# Antibody Fv mutations against a Heyndrickxia DUF2922 protein

The target is a DUF2922 domain-containing protein from Heyndrickxia.

Target sequence: MKTLELQFVSEDGKTVRVAVDSPAEPVDTAKLKNAMAQILGSGVLVSPAGMPLTTMKAARLIEQNITDYTLQ

Starting Fv, numbered sequentially along each chain: VH: QVQLVESGAEVKKPGSSVKVSCKASGGTSSSAYFSWVRQAPGRGLEWMGRFNPRSGSSNYAQNFPGRVTITADKSTSTVYMELRSLTSDDTAVYYCARYDADYLTWVWGQGTMVTVSS VL: AIRMTQSPSTLSASVGDRVTITCRASQTLSTFLAWYQQKPGKAPKLLIYDASKLESGVPSRFSGSGSGTEFTLTISSLQPDDFATYYCQQQKDLTYLTFGQGTRLEIK

Modelled complex:
């Protein structure tokens, strides 16, 4: 399962992360930038401390692979 | 498409104040940011401050210490910028700008000329 | 705060010339950078957004490139209408409308 992590900075300088599970692939960077700009410019999200977001920091696609070993 | 219409040109005396309005009309994008920018004759663009219409918060450039206030009237979709203690150095064109997330850039008003003279 | 530095401050060129203007940012912008054209008595006109994307109605002789901290605006064949002042502007941090100091493009 892959997760797209959007990173913003709030007015107090803290990084705010927004996760999107199972993102459409391949990731369309134009649509990604538009979505981040809309989130930032609309002001619909705030930090956990209630601070407005001011900056688009980064985005990354995270894939976690887990290998379980049975101990018998 | 959003249009920003600013109030008309003003002539002011030193020591007085000016209040410029910026009315938004049309368009469908939401925005968390309005900004005010000025330009003195022959000079570059100088950011003055911003206003967040969703939160109501304002932030101001440090080179206008205590002289700028940005307010809004939601019922008229109008944002105001008041500049106090005017000097001749404040003679400039004053622009409002609204961030448009669909175009990833700012939409600008037509500018308001403020002339400060004796 | 993000600081923007343009070079050159003034550029003299002739019609038909290829012209390049450079903008440097004090912090990485990714591609969140715009270029504006301004003529005397007019508001700035958007030319390029997202570092390289042409705004609607802008002639194809304008192009933008770069990412991170260094960006360029290129005019491939200068026309009489292109003599103006050009500004870069960061769009990564909406706290400020931060501009470069401008580049005046003049007739040689």
């Amino acid at each position: 399962m892959k997760t797209l992590e959007l990173q913003f900075v709030s007015e107090d300088g803290k990084t705010v992360r927004v996760a999107v599970d199972s993102p459409a692939e391949p990731v369309d960077t134009a649509k990604l930038k538009n979505a981040m700009a809309q989130i930032l410019g609309s002001g619909v999200l705030v930090s956990p401390a209630g601070m407005p977001l001011t900056t688009m920091k980064a985005a990354r696609l995270i894939e976690q692979n887990i290998t379980d070993y049975t101990l018998q | 498409q959003v249009q920003l219409v600013e109030s008309g040109a003003e002539v002011k005396k030193p020591g007085s104040s000016v209040k410029v309005s910026c009315k938004a009309s049309g368009g469908t994008s939401s925005s968390a940011y309005f900004s005010w920018v000025r330009q003195a004759p022959g000079r570059g663009l100088e950011w003055m401050g911003r206003f967040n219409p969703r939160s109501g918060s304002s932030n101001y450039a440090q080179n206008f210490p205590g002289r700028v206030t940005i307010t809004a009237d939601k019922s008229t979709s109008t944002v105001y910028m008041e500049l106090r203690s005017l000097t001749s150095d404040d003679t400039a064109v004053y622009y409002c700008a609204r961030y448009d997330a669909d175009y990833l850039t700012w939409v600008w008003g037509q500018g308001t000329m403020v002339t400060v003279s004796s | 705060a993000i600081r923007m530095t343009q070079s050159p401050s003034t550029l003299s060129a002739s019609v038909g010339d290829r012209v390049t203007i450079t903008c440097r940012a004090s912090q990485t912008l990714s591609t969140f950078l715009a270029w504006y054209q301004q003529k005397p008595g007019k508001a700035p006109k958007l030319l390029i957004y997202d570092a390289s994307k042409l705004e609607s109605g802008v002639p194809s002789r304008f192009s933008g490139s770069g990412s991170g901290t260094e960006f360029t605006l290129t005019i491939s064949s200068l026309q009489p209408d292109d003599f103006a002042t050009y500004y870069c502007q960061q769009q990564k941090d909406l706290t400020y409308l931060t501009f470069g100091q401008g580049t005046r493009l003049e007739i040689k």

All structures and outcomes here are computed predictions, and none has been confirmed by experiment.

## Heavy S to L at position 31, heavy D to H at 102, light D to Y at 93

This candidate scores below the reference, the best design so far, which here is the starting Fv. The original residues only graze the target: heavy S31 at G41 and S42, heavy D102 at Q38, and light D93 at T54 and T55. Larger side chains may crowd these edges, but the candidate has no reliable pose to check.

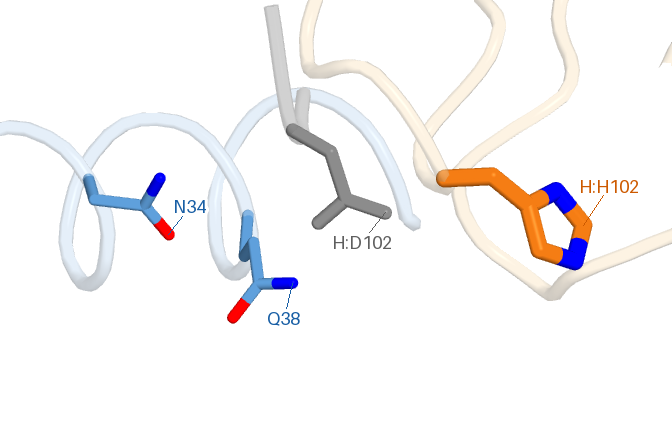
Heavy D to H at position 102 near target N34 and Q38, with the old side chain gray, the new one orange and the target blue. In every panel, a dashed line is a polar contact in that particular model; the text follows the consensus of the predictions, so the two can differ.

## Heavy A to P at position 101

Proline scores level with the reference and is not kept. In CDR-H3, heavy A101 rests against Q38 of the target helix, whereas proline lies against G41 and S42. Light D93 also settles onto target T55, but the rearrangement brings no net advantage.

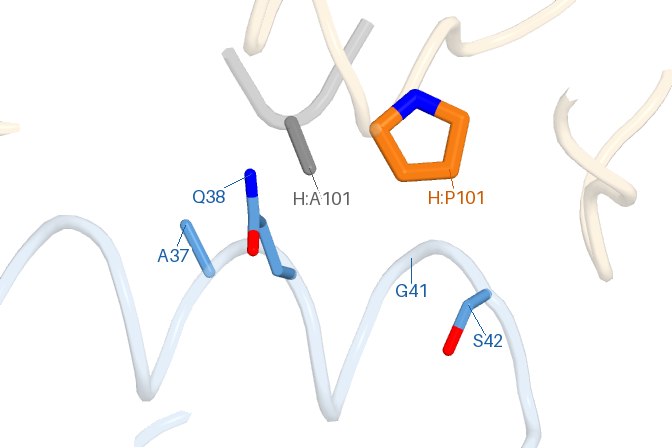
Heavy A to P at position 101, with target A37, Q38, G41 and S42.

## Heavy Y to K at position 99, light L to W at 94

The pair scores below the reference. Heavy Y99 covers target G41, while light L94 sits against target L40 and forms a backbone hydrogen bond with T54. Lysine puts a charge where a ring lay, and tryptophan needs more room than leucine. Either could disturb the fit, though the new pose is uncertain.

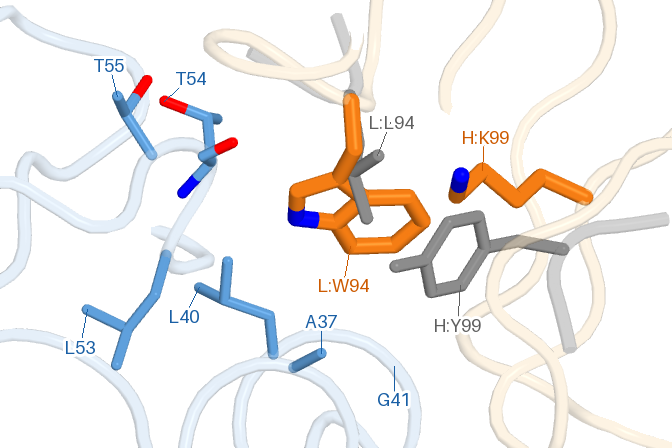
Heavy Y to K at position 99 and light L to W at 94, around target L40, G41 and T54.

## Light D to N at position 93, light L to G at 94

These CDR-L3 mutations also score below the reference, with no dependable pose. Asparagine removes a charge near target T54 and T55. Glycine removes the side chain that meets target L40 and may loosen the backbone that bonds to T54. Their effects cannot be separated.

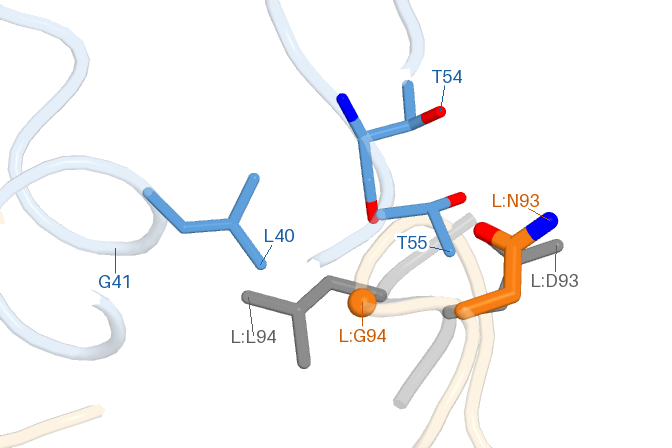
Light D to N at position 93 and L to G at 94, near target L40, T54 and T55.

## Heavy S to F at position 31, light F to V at 32, light D to Y at 50

The reference scores above this candidate, whose placement is unresolved. Light F32 lies against target K33 and M56, and light D50 forms a salt bridge with K33. The mutations shrink the first side chain and neutralize the second, plausibly undermining the hold on that lysine. Heavy F31 also adds bulk near target G41.

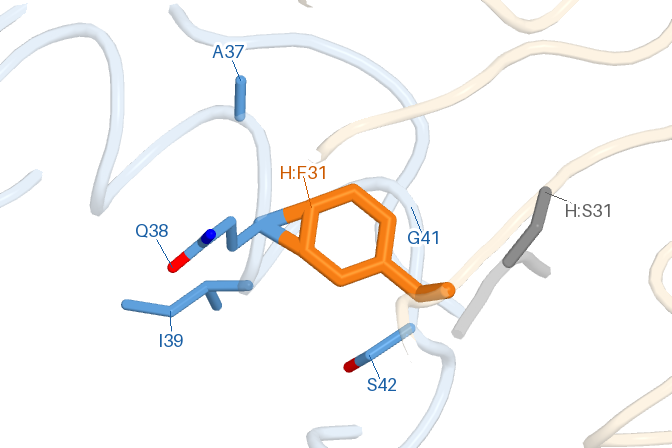
Heavy S to F at position 31, near target Q38, G41 and S42.

## Heavy Y to W at position 33, heavy L to I at 104, light D to T at 93

This candidate scores above the reference and replaces it. In CDR-H1, heavy Y33 hydrogen-bonds to the backbone of target L53; tryptophan bonds instead to the L40 backbone and spreads its broader ring over G41 and P52. Heavy I104 keeps leucine's contact with target A37 and trades N34 for K33.

Light T93 turns a glancing contact into packing on target T55 and hydrogen bonds to T55 and the T54 backbone. A small, branched hydroxyl side chain seems well suited to this strand. Elsewhere, heavy S31 bonds to the target G41 backbone, heavy A101 reaches A37, and light T95 bonds to T54. No single mutation can take the credit.

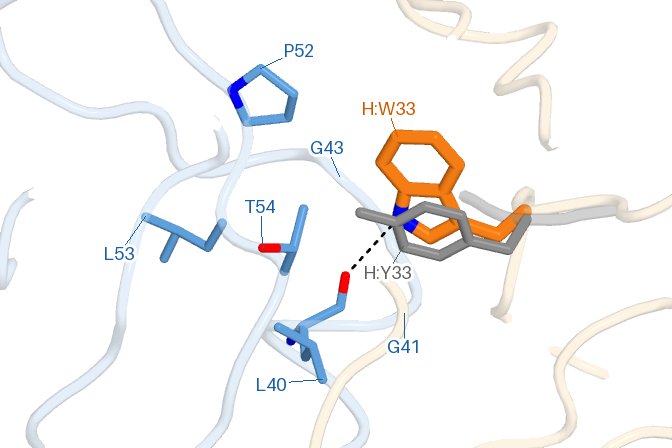
Heavy Y to W at position 33, with target L40, G41, P52 and L53.

## Heavy S to N at position 31, heavy R to K at 54

Although conservative, these mutations score below the new reference. Heavy S31 fits against target G41 and bonds to its backbone, a geometry the longer asparagine may not reproduce. Heavy R54 only brushes target S42 and V44. Without a trustworthy pose, the cause stays open.

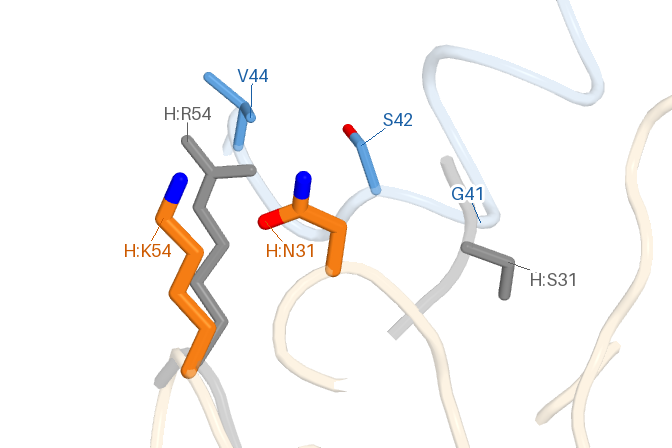
Heavy S to N at position 31 and R to K at 54, beside target G41, S42 and V44.

## Heavy S to G at position 31, heavy A to G at 32, light T to V at 31

The candidate scores far below the reference and cannot be placed reliably. Heavy S31 and A32 both hydrogen-bond to target G41, and consecutive glycines may make their loop too flexible. In CDR-L1, valine matches the shape of light T31 but lacks the hydroxyl that bonds to target K33.

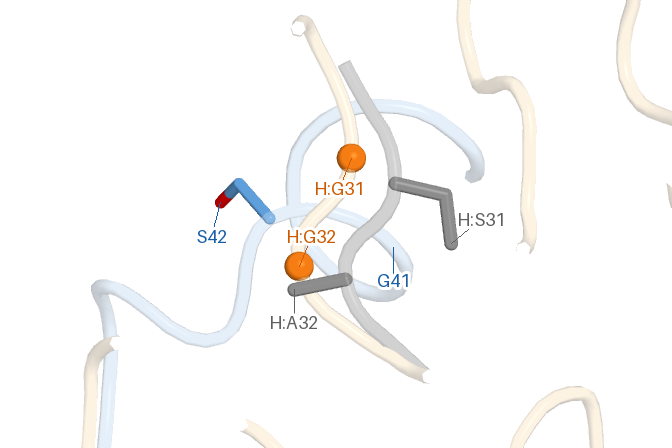
Heavy S to G at position 31 and A to G at 32, next to target G41 and S42.

## Light K to N at position 92

Asparagine scores below the reference. Light K92 rests on target T55 and makes a backbone-to-backbone hydrogen bond with M56. Asparagine still bonds to the M56 backbone but loses the T55 packing, which suggests that lysine's long hydrocarbon stem is useful here.

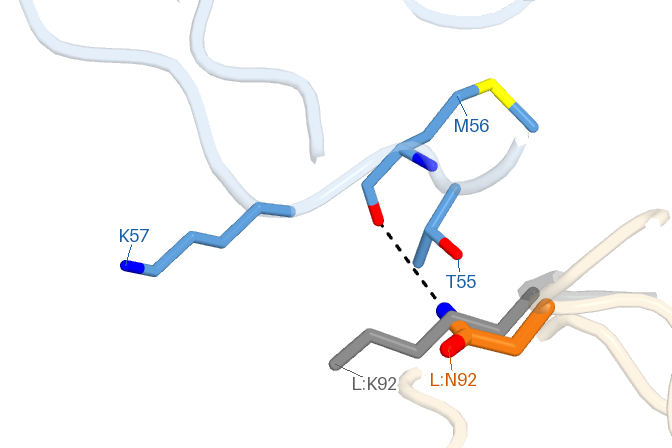
Light K to N at position 92, along target T55, M56 and K57.

## Heavy A to L at position 101, light T to V at 31

Together these score far below the reference, leaving no credible pose. Heavy A101 sits against target A37 and Q38, where leucine may be too large. Light V31 again removes the hydroxyl that bonds to target K33. Its presence in two large drops makes it suspect, although it is never tested alone.

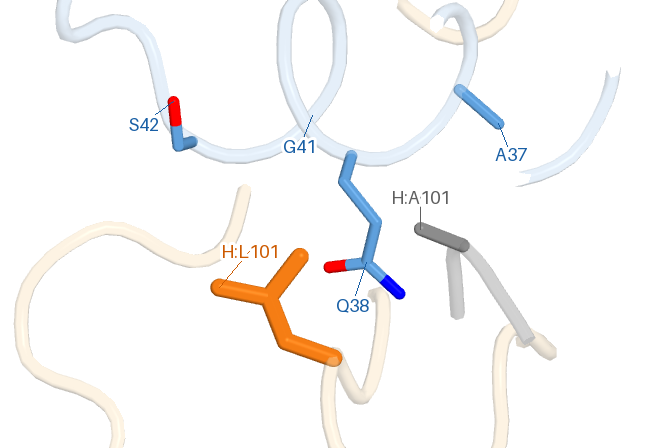
Heavy A to L at position 101, facing target A37, Q38, G41 and S42.

## Heavy A to P at position 101

This time proline scores above the reference and is carried forward. It keeps alanine's contacts with target A37 and Q38, while light D50 gains packing against K33. The compact ring may steady CDR-H3 against the helix. Since the same mutation is neutral in the starting Fv, its value appears to depend on the mutations adopted since.

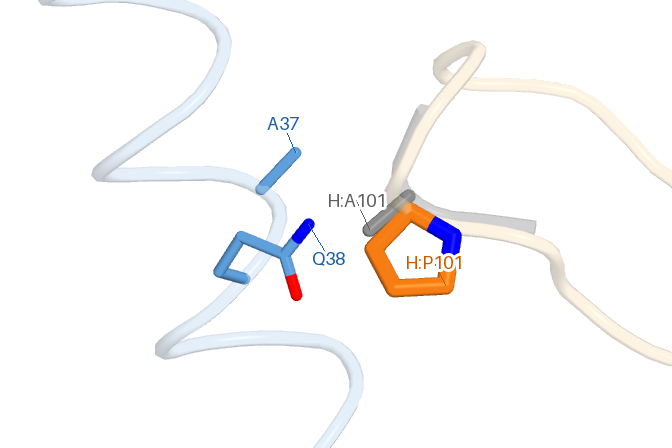
Heavy A to P at position 101, against target A37 and Q38.

## Heavy S to Y at position 57

Tyrosine scores below the reference. It preserves this CDR-H2 position's hydrogen bond to target E11 and adds packing on E11, M51 and P52. Heavy S30 and S31 also gain contacts, with target Q38 and G41. However, heavy W33 loses its packing on target T54, heavy R54 on G43, and light D50 on K33. The larger side chain seems to shift the interface at a net cost.

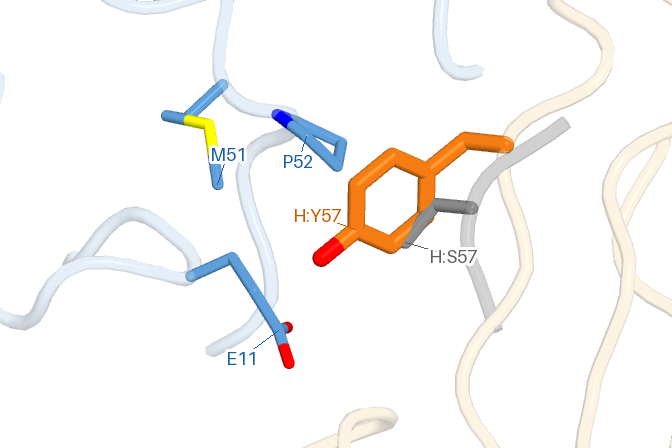
Heavy S to Y at position 57, with target E11, M51 and P52.

## Heavy S to R at position 57

Arginine scores far below the reference. It could in principle turn serine's hydrogen bond with target E11 into a salt bridge, yet no convincing pose emerges. Heavy R50 already pairs with that glutamate, and the tyrosine result also suggests that there is little room here.

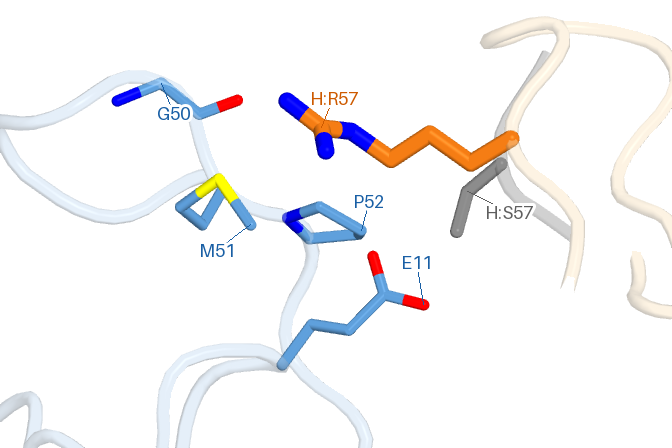
Heavy S to R at position 57, near target E11, M51 and P52.

## Light T to S at position 95

Serine scores above the reference and is adopted. Both residues hydrogen-bond to target T54, so the hydroxyl keeps its role while a methyl group goes. The contacts do not explain the gain.

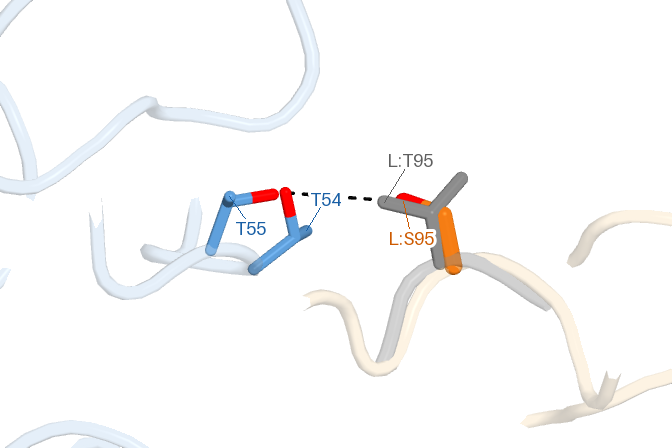
Light T to S at position 95, beside target T54 and T55.

## Light K to L at position 92

With leucine, the candidate scores below the reference. Packing on target T55 survives and heavy R54 gains contact with V44, but the backbone hydrogen bond to M56 disappears. Asparagine and leucine each keep only one of lysine's interactions, so this position probably needs both.

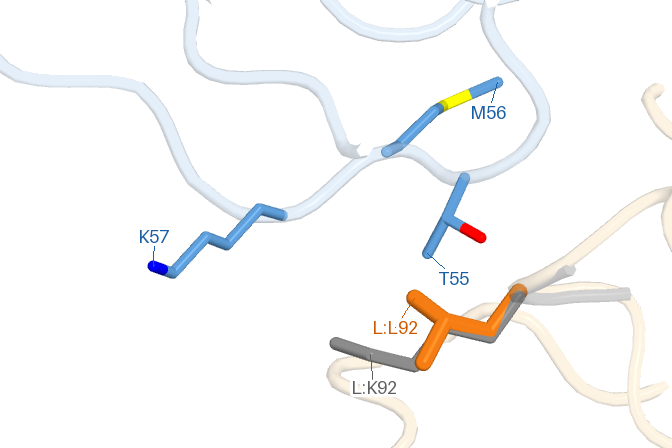
Light K to L at position 92, along target T55, M56 and K57.

## Heavy N to I at position 52, heavy R to N at 54

The pair scores about even with the reference and is set aside. Heavy N52 has no persistent contact, whereas isoleucine reaches target P52. Asparagine gives up heavy R54's bond to the target S42 backbone and its packing on G43. Light S95 also exchanges its hydrogen bond with target T54 for packing. Gains and losses may cancel.

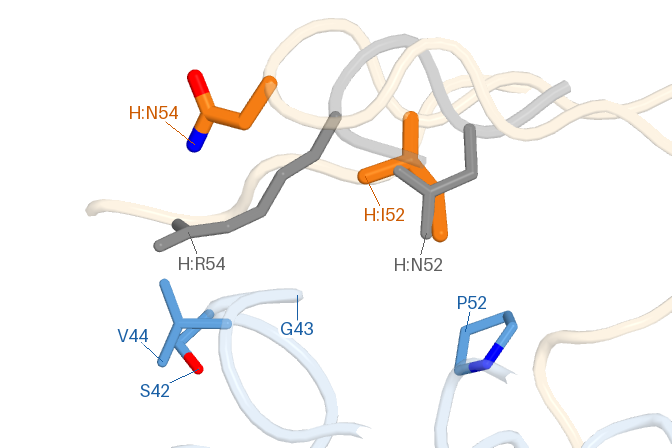
Heavy N to I at position 52 and R to N at 54, with target S42, G43, V44 and P52.

## Heavy S to A at position 58, light Q to P at 91

This candidate scores above the reference and takes its place. Heavy A58 drops serine's faint contact with target E11, and light P91, like glutamine, only skims target M56. Heavy R54 gains packing on target V44. The mutated residues' contacts explain little, so the benefit may be indirect, perhaps through proline shaping CDR-L3.

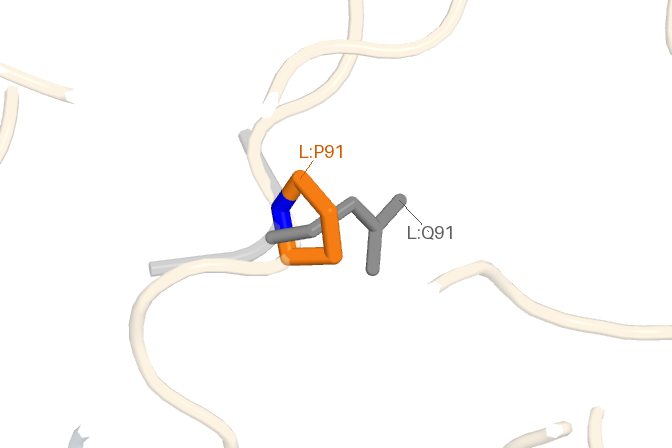
Light Q to P at position 91, with no target residue close enough to draw.

## Heavy N to I at position 52, light K to L at 92

The combination scores below the reference. Heavy I52 again reaches target P52, and light L92 again keeps T55 but loses the M56 backbone bond. Heavy S57 also loses its bond to target E11, heavy R54 its packing on G43, and light D50 its packing on K33. The drop is consistent with leucine's result alone, leaving isoleucine's contribution unclear.

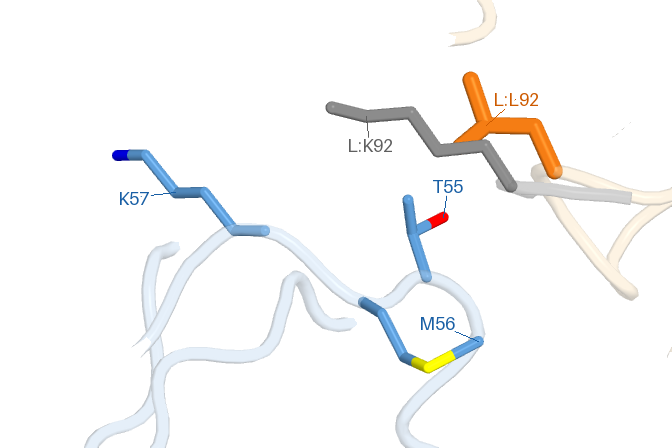
Light K to L at position 92, next to target T55, M56 and K57.

## The final design and what the target asks of a binder

The best design carries heavy W33, A58, P101 and I104 with light P91, T93 and S95. It scores far above the starting Fv, and its interface is predicted with confidence.

Final sequence: VH: QVQLVESGAEVKKPGSSVKVSCKASGGTSSSAWFSWVRQAPGRGLEWMGRFNPRSGSANYAQNFPGRVTITADKSTSTVYMELRSLTSDDTAVYYCARYDPDYITWVWGQGTMVTVSS VL: AIRMTQSPSTLSASVGDRVTITCRASQTLSTFLAWYQQKPGKAPKLLIYDASKLESGVPSRFSGSGSGTEFTLTISSLQPDDFATYYCQQPKTLSYLTFGQGTRLEIK

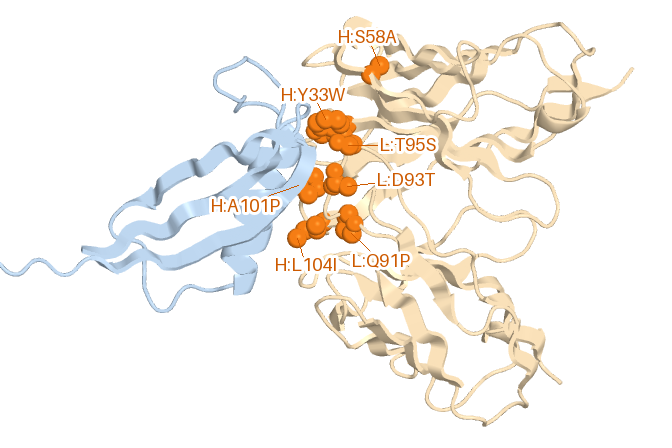
The final complex, with the target pale blue, the binder pale orange and side chains that differ from the start as orange spheres.

On the target helix, the predictions favor aromatic heavy W33 and Y99 over G41, with small heavy S31 and A32 bonding to its backbone. Compact heavy P101 and hydrophobic I104 meet target A37. Target K33 is held by a hydroxyl, a ring and a carboxylate, from light T31, F32 and D50.

Along the target's T54 to M56 strand, they favor light K92 for both packing and backbone bonding, small hydroxyl residues at light 93 and 95, and light L94 reaching across to L40. Target E11 pairs with positively charged heavy R50 and small, polar heavy S57.

Single mutations argue against bulky residues at heavy 57 and against asparagine or leucine at light 92. Combined mutations suggest, less firmly, avoiding changes to heavy S31, light L94 and the residues around target K33. Added contacts alone do not ensure better predicted binding, especially when existing ones are displaced.